Designing a minibinder against a transcriptional repressor from Opitutae

The target is a transcriptional repressor from Opitutae, possibly a single domain of it: MQRHTRQGTAIREIVQQSERPLTASEIHRRAIGKLPNLGLATTYRHLRKLESEDRLVGVDYPGQPTRYEWADGEQKIHFGCRSCEKLFAVEEGDDFKEPKPPKLPHGYQVNGGEWILYGTCPACSSSQSSVTPSNS

The starting binder is a 63-residue miniprotein: SDKYKNLRNEVTLRKLKSGKDNMKIRLERLVPPYFSQTIYVSGVEEKDKMDVFEAFVDSFLAQ

The two are predicted to dock like this:
């Protein structure tokens, strides 16, 4: 039976309730609203513990800090906005299909992976639509 | 003929005590549609690393 802590509960709830994967810094920033004395190093330790228990997943964003999302058992496609650099989770569907894992030679198996689409999120698309192509 | 021209790769190796490597391979398309794919492969022997990399490149480009 795991011991329950206020710090661990706050961090878990932030990740569970987020609409998108969050960096440790973003999680910490939200957590200090409830627990002002929480340190970033302690936040990392809680996130690593949850990851080791397979309760959350780290998602690599190239050239950026790892982002964390709750492991709810659903396969998710990640979308990176090139303008605001936020990472979003989107559901797989007819318009978005995750690539099949490669078949590897010599008996090797893929034991993990990430697939990230890149583009412009709705909020940033609204800002970009104010730019007139004829000025170029 | 130049299958790598629209592709960026990043390979990270973490050496194991056995002398094998855990490989993290990220491939990224440099033309639309833009996406990247990363795979993790455990315990890869030196002699097999290029074969593993090329198999992933071929799979990625076939997408």
């Amino acid at each position: 039976m795991q011991r329950h802590t206020r710090q661990g509960t706050a961090i878990r709830e932030i990740v569970q309730q987020s609409e998108r994967p969050l960096t440790a810094s973003e999680i910490h920033r939200r957590a200090i609203g409830k627990l002002p004395n929480l340190g970033l190093a302690t936040t990392y330790r809680h996130l690593r513990k949850l990851e080791s228990e397979d309760r959350l997943v780290g998602v690599d964003y190239p050239g950026q800090p790892t982002r964390y999302e709750w492991a709810d058992g659903e396969q998710k496609i990640h979308f990176g906005c090139r303008s605001c650099e936020k990472l979003f989770a989107v559901e797989e569907g007819d318009d978005f299909k995750e690539p099949k894992p490669p078949k590897l030679p010599h008996g090797y198996q893929v034991n993990g992976g990430e697939w990230i689409l890149y583009g412009t999120c709705p909020a940033c698309s609204s800002s970009q639509s104010s730019v007139t192509p004829s000025n170029s | 003929s130049d299958k790598y021209k629209n592709l960026r790769n990043e390979v990270t190796l973490r050496k194991l005590k056995s002398g094998k490597d855990n490989m993290k391979i990220r491939l990224e398309r440099l033309v639309p549609p833009y996406f990247s794919q990363t795979i993790y492969v455990s315990g890869v022997e030196e002699k097999d690393k290029m074969d593993v990399f090329e198999a992933f490149v071929d799979s990625f480009l076939a997408q």

All structures and binding effects here are model predictions, and experiments might show something different.

If the Y40Q variant were made, would it lose grip on the target? Prediction: no, its grip stays about the same. Position 40, on the binder's third strand, hydrogen-bonds through its backbone to the target's Asn111 and Gly112. Glutamine keeps those bonds, which may be why losing the ring's contact with Gly113 costs little. The starting design remains the reference, meaning the best design so far.

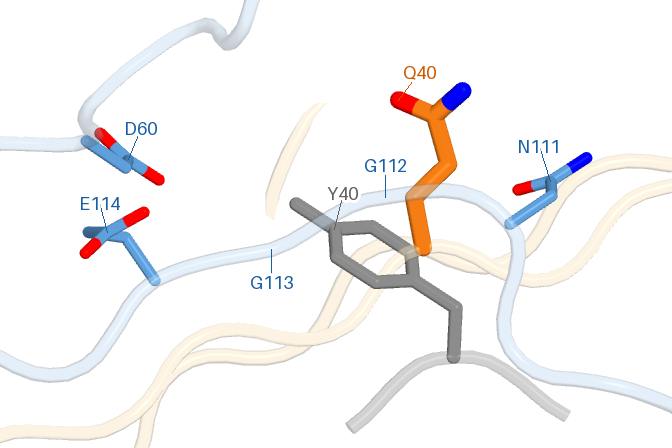
Y40Q near the target's Asn111, Gly112 and Gly113, with the old side chain gray, the new one orange and target residues blue. Throughout, dashed lines are the polar contacts of just the one model drawn; only those that persist from model to model count as bonds in the text.

Is the S36Q/E45F/D51G variant a gain or a loss for binding? Prediction: seemingly a large loss. In the reference, the binder's strand residue Ser36 hydrogen-bonds to the target's Ile116 and Tyr118, its loop residue Glu45 to Tyr108, and its helix residue Asp51 to His106. The variant has no reliable bound structure, so we cannot tell which of these bonds survive or which mutation is responsible.

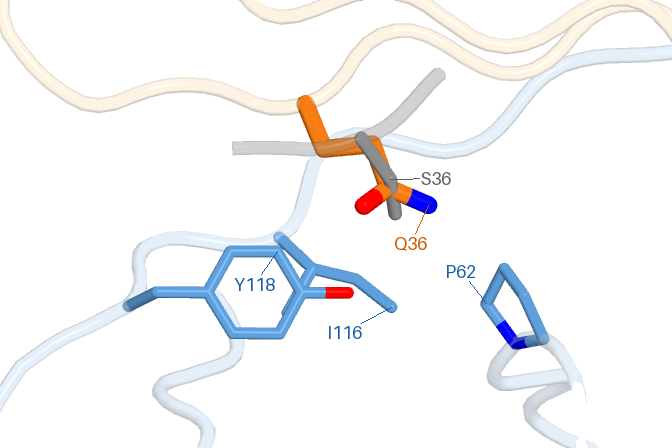
S36Q with the target's Pro62, Ile116 and Tyr118.

Is binding lower or higher after Q63R? Prediction: neither; essentially the same. Gln63, the binder's last residue, rests against the target's Pro99. Arginine does too, and also reaches Trp115, but a contact made from a presumably mobile chain end may be worth little.

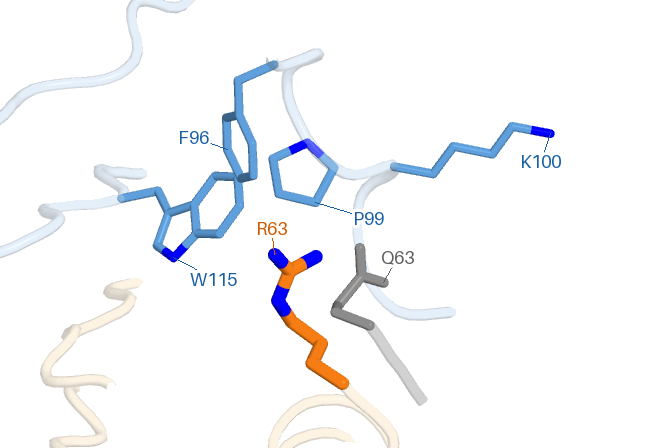
Q63R with the target's Pro99 and Trp115.

Would the I39L/Y40R/S59A variant bind weaker than the reference, or stronger? Prediction: probably neither; roughly equal. The binder's Leu39 lies against the target's Pro102 and Val110 as isoleucine did, and Ala59, in the helix, still meets Pro102. Arg40 keeps the backbone bonds and adds salt bridges to the target's Asp60 and Glu114. Exposed charge pairs often barely repay the water they displace, though the three mutations could also offset one another.

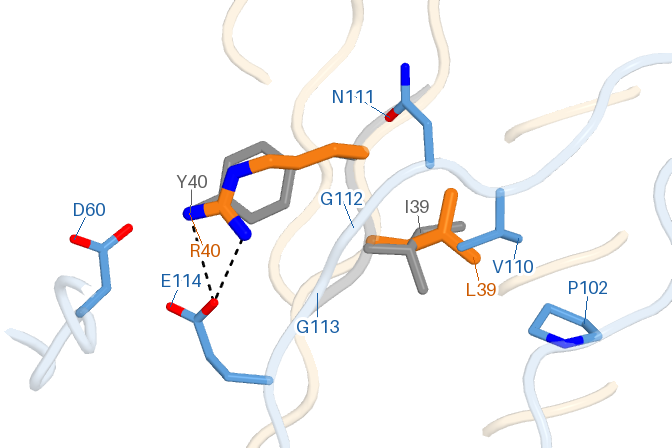
Y40R and I39L with the target's Asp60, Pro102, Val110 and Glu114.

Would the K24W variant lose grip on the target? Prediction: yes, its grip would loosen. Lys24, on the binder's second strand, forms a salt bridge with the target's Asp60. Tryptophan cannot pair with that charge and only grazes the target's Val57, so its bulk apparently finds little to compensate.

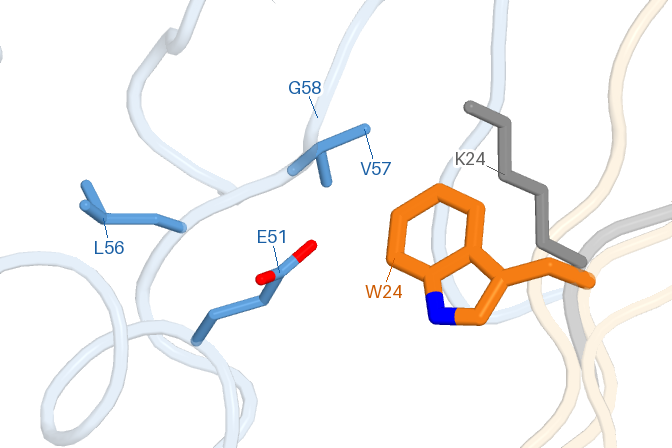
K24W near the target's Leu56, Val57 and Gly58, with the old binder laid onto the new pose.

Would you call Q37Y/I39V/D51E a gain or a loss for binding? Prediction: seemingly a gain. On the binder's third strand, Gln37 lay against the target's Trp115 alone, whereas Tyr37 also covers Pro99 and Glu114. The smaller Val39 keeps the target's Val110 but lets go of Pro102, and Glu51 preserves the hydrogen bond to His106. An aromatic ring suits a surface of proline and tryptophan, but this variant cannot separate the three mutations. It becomes the reference, with all three carried forward.

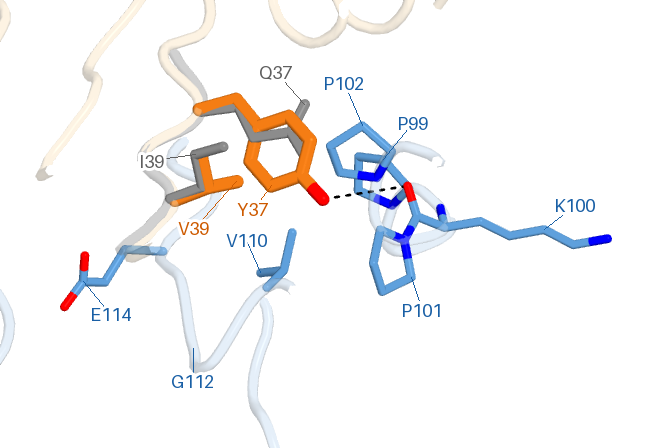
Q37Y and I39V with the target's Pro99, Pro102, Val110 and Glu114.

Does R26N/E51K/F56Q leave binding lower or higher? Prediction: much lower. In the current reference, Arg26 on the binder's second strand pairs with the target's Asp60 and lies against Pro62; asparagine keeps only the latter contact. In the helix, Lys51 reverses a charge and loses the bond to the target's His106, while polar Gln56 hardly reaches the Pro102 that phenylalanine covered. The binder's Val52 also leaves the target's Leu104. A loosened helix is a plausible cause, though no single mutation can be blamed.

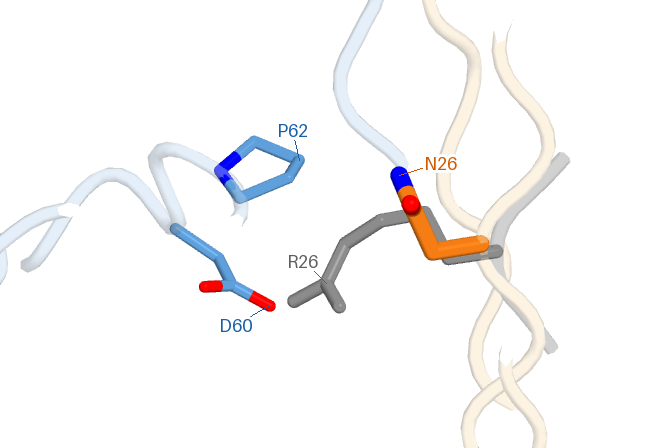
R26N with the target's Asp60 and Pro62.

Would the Y40I variant bind weaker than the reference, or stronger? Prediction: weaker, most likely. The binder's Tyr40 now lies along the target's Gly112, Gly113 and Glu114, hydrogen-bonding to the glutamate. Isoleucine retains only the backbone bonds. Glutamine and arginine both still reached Gly112, so the site seems to prefer a long side chain with a polar end to a short, branched one.

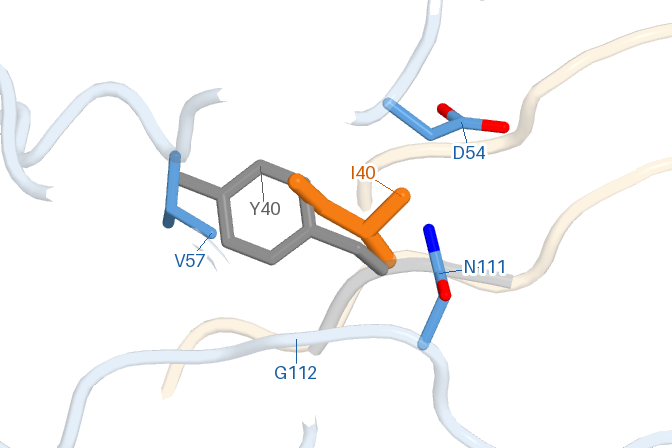
Y40I near the target's Asn111 and Gly112, with the old binder laid onto the new pose.

With S59G, would the binder lose grip on the target? Prediction: no, its grip stays about the same. Ser59, near the end of the binder's helix, touches the target's Pro102, which glycine scarcely does. Other contacts shift: the helix gains some with the target's Pro99 and Pro105, while the binder's Phe35 leaves Leu117 and its Ser36 loses the bond to Tyr118. The changes may cancel, and the reference keeps its serine.

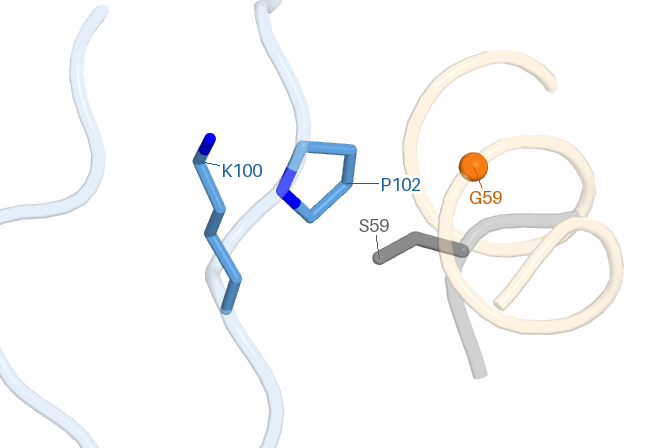
S59G with the target's Lys100 and Pro102.

In your view, is S36Y/V44M/D48V a gain or a loss for binding? Prediction: seemingly a large loss. The binder's Tyr36 spreads over the target's Tyr61, Pro62 and Tyr118 but lacks serine's hydrogen bond to Tyr118. Met44, ending the third strand, meets the target's Tyr108 as valine did. In the helix, Val48 still touches His106 and Tyr108 but cannot supply aspartate's hydrogen bond to Tyr108. Trading polar bonds for bulk may be the trouble, though each mutation's share is unknown.

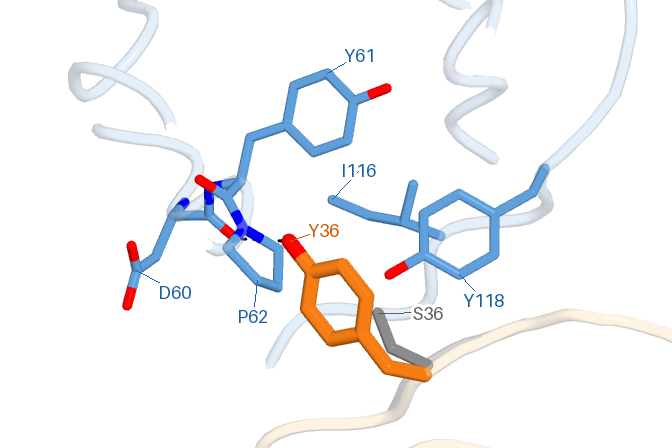
S36Y with the target's Tyr61, Pro62, Ile116 and Tyr118.

Is binding lower or higher after Y37P? Prediction: much lower. The binder's Tyr37 spans the target's Pro99, Glu114 and Trp115, while proline meets only Trp115. Proline also has no amide hydrogen and fits poorly in a strand, so it probably disturbs the stretch that pairs with the target. Next door, the binder's Ser36 loses its bond to Tyr118.

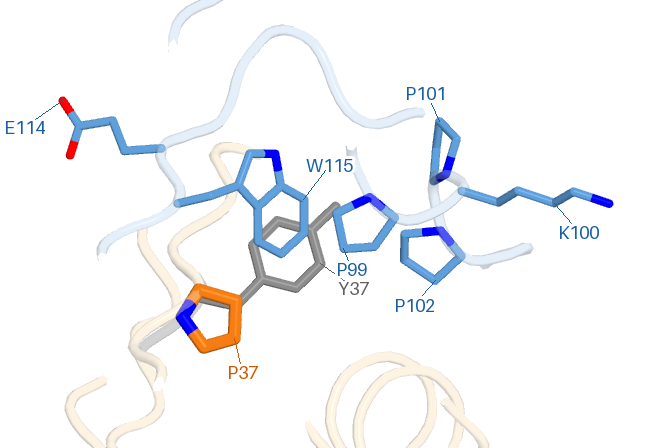
Y37P with the target's Pro99, Glu114 and Trp115.

Would the R26K variant bind weaker than the reference, or stronger? Prediction: weaker, most likely. Lysine keeps the positive charge of the binder's Arg26, yet it only brushes the target's Asp60, and both the salt bridge and the contact with Pro62 disappear. Charge alone is evidently not enough here.

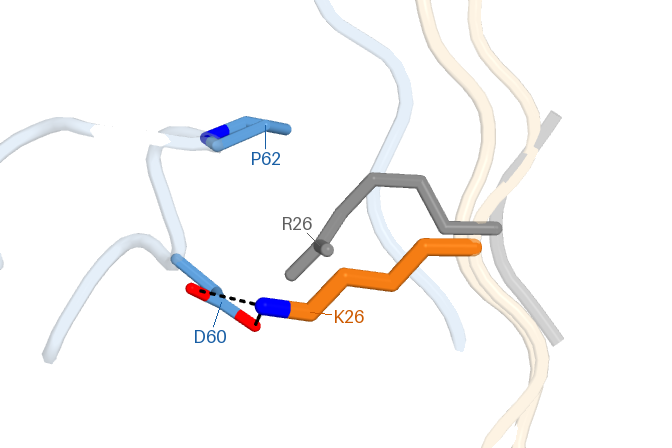
R26K with the target's Asp60 and Pro62.

If the F35R variant were made, would it lose grip on the target? Prediction: yes, its grip would loosen. Phe35, at the start of the binder's third strand, lies on the target's Trp115 and Leu117. Arginine keeps only Leu117, and a charged, flexible side chain is probably a poor substitute for a ring on this hydrophobic patch.

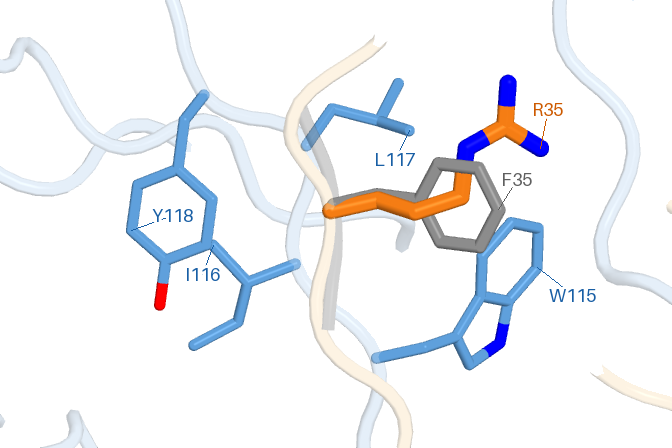
F35R with the target's Trp115 and Leu117.

Is the R26M variant a gain or a loss for binding? Prediction: seemingly a gain. The binder's Met26 gives up arginine's salt bridge to the target's Asp60 but stays against Pro62. Lysine lost both contacts, which suggests that covering the proline matters more, and methionine can do so without holding a charge beside it. This variant becomes the reference, carrying Met26 forward with Tyr37, Val39 and Glu51.

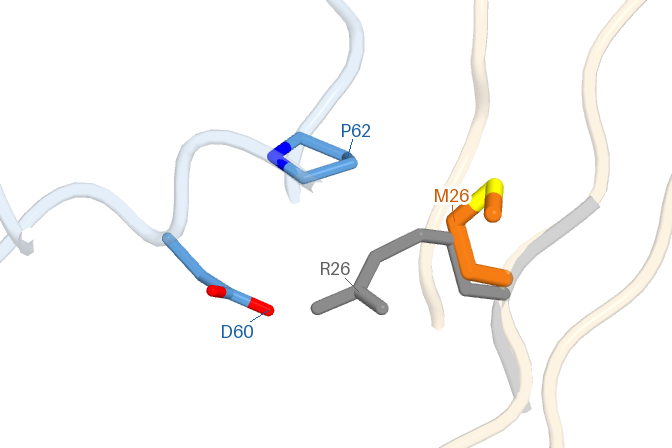
R26M with the target's Asp60 and Pro62.

Does Y37G leave binding lower or higher? Prediction: lower. Without its ring, binder position 37 loses the target's Pro99 and makes only glancing contact with Glu114 and Trp115. The binder's Phe60 picks up Trp115, apparently without making up the difference. This supports a real role for the tyrosine, although glycine may also make the strand less stable.

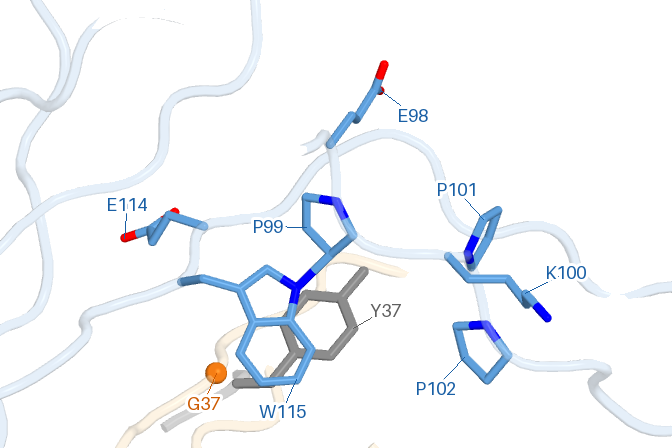
Y37G with the target's Pro99, Glu114 and Trp115.

Would the S36Y variant bind weaker than the reference, or stronger? Prediction: weaker, most likely. On its own, the binder's Tyr36 again keeps the backbone bond to the target's Ile116, adds contacts with Tyr61 and Pro62, and loses serine's bond to Tyr118. That bond also vanished in S59G at no evident cost, so crowding by the ring may matter too. The earlier triple variant fared worse still, hinting that V44M or D48V added to the harm, though its reference was different.

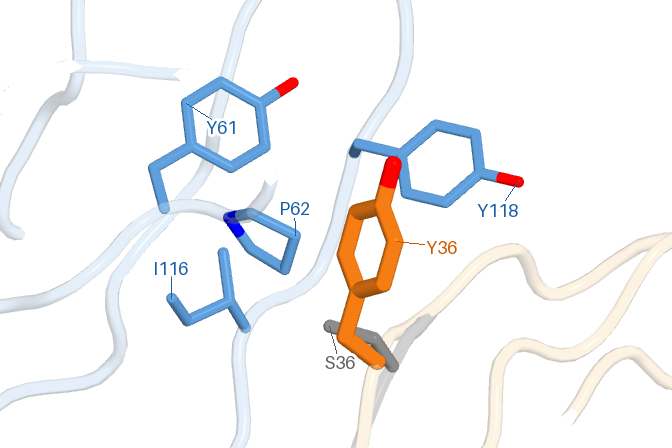
S36Y with the target's Tyr61, Pro62, Ile116 and Tyr118.

Would the T12V/M26R/Y37Q variant lose grip on the target? Prediction: yes, its grip would loosen greatly. Position 12, on the binder's first strand, has no lasting target contact as either residue. The other mutations restore starting residues: Arg26 now just skims the target's Asp60 and Pro62, and Gln37 meets only Trp115. The binder's Glu28 also loses a salt bridge to the target's Arg82, and its Tyr40 a hydrogen bond to Asp60. Undoing R26M probably explains part of the loss, and removing the ring may add to it.

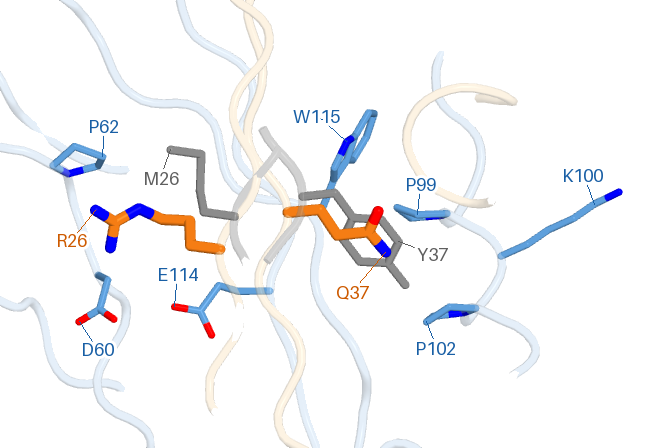
Y37Q and M26R with the target's Asp60, Pro62, Pro99 and Trp115.

Would you call F35K/Y37H/V41Q a gain or a loss for binding? Prediction: seemingly a large loss. All three positions lie on one face of the binder's third strand, where Phe35 covers the target's Trp115 and Leu117, Tyr37 reaches Pro99 and Trp115, and Val41 meets Leu104 and Tyr108. No dependable bound structure emerges for the variant. Making this largely hydrophobic face more polar is a likely cause, but the individual effects cannot be separated.

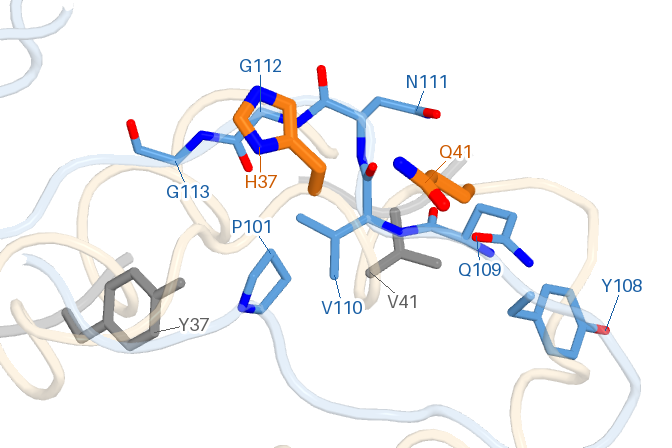
V41Q and Y37H near the target's Pro101, Tyr108 and Val110, with the variant laid onto the earlier design's pose.

Is binding lower or higher after G43V? Prediction: much lower. Position 43, late in the binder's third strand, only grazes the target's Tyr108 as either glycine or valine, so contacts do not explain the result. Perhaps the backbone needs a shape here that glycine adopts easily and valine resists.

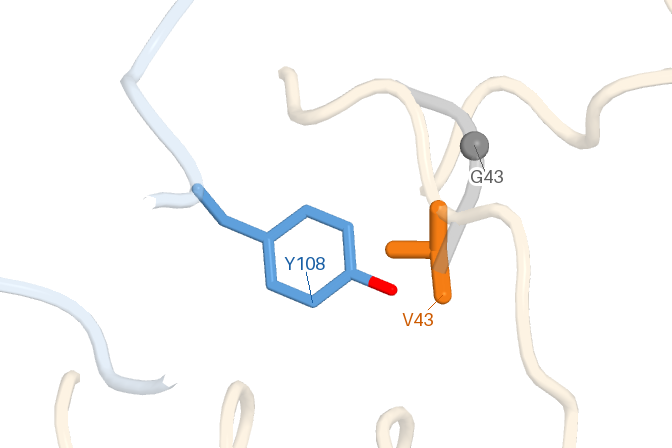
G43V with the target's Tyr108.

The best design overall carries R26M/Q37Y/I39V/D51E. It is predicted to bind far better than the starting binder, with a confidently modelled interface: SDKYKNLRNEVTLRKLKSGKDNMKIMLERLVPPYFSYTVYVSGVEEKDKMEVFEAFVDSFLAQ

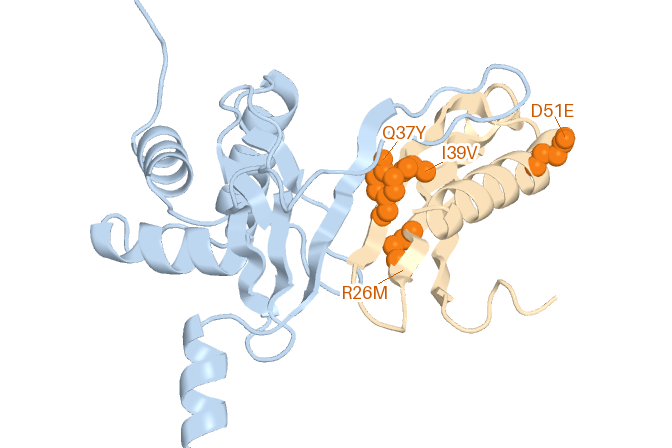
The final complex, with the target pale blue, the binder pale orange and the side chains that differ from the start as orange spheres.

What, then, does this target want? The predictions favor a binder strand that pairs backbone to backbone with the target from Asn111 to Tyr118, using binder positions 34, 36, 38 and 40. Between these, they favor aromatic rings at 35 and 37 to cover the target's Trp115, Leu117 and Pro99, with aliphatic residues at 39 and 41 facing Val110 and Leu104. Position 36 does better as a small serine than as tyrosine, and position 40 suits a long side chain with a polar end.

On the neighboring strand, the predictions favor lysine at 24 for the target's Asp60 and methionine at 26 for Pro62. In the helix, the best design has acidic residues at 48 and 51 bonding to the target's Tyr108 and His106, with Val52 and Phe56 against Leu104 and Pro102, although none of these was changed alone. Binder positions 59 and 63 appear tolerant. The changes to avoid, on these predictions, are proline or glycine at 37, a positive charge at 26 or 35, tryptophan at 24, tyrosine at 36, isoleucine at 40 and valine in place of Gly43.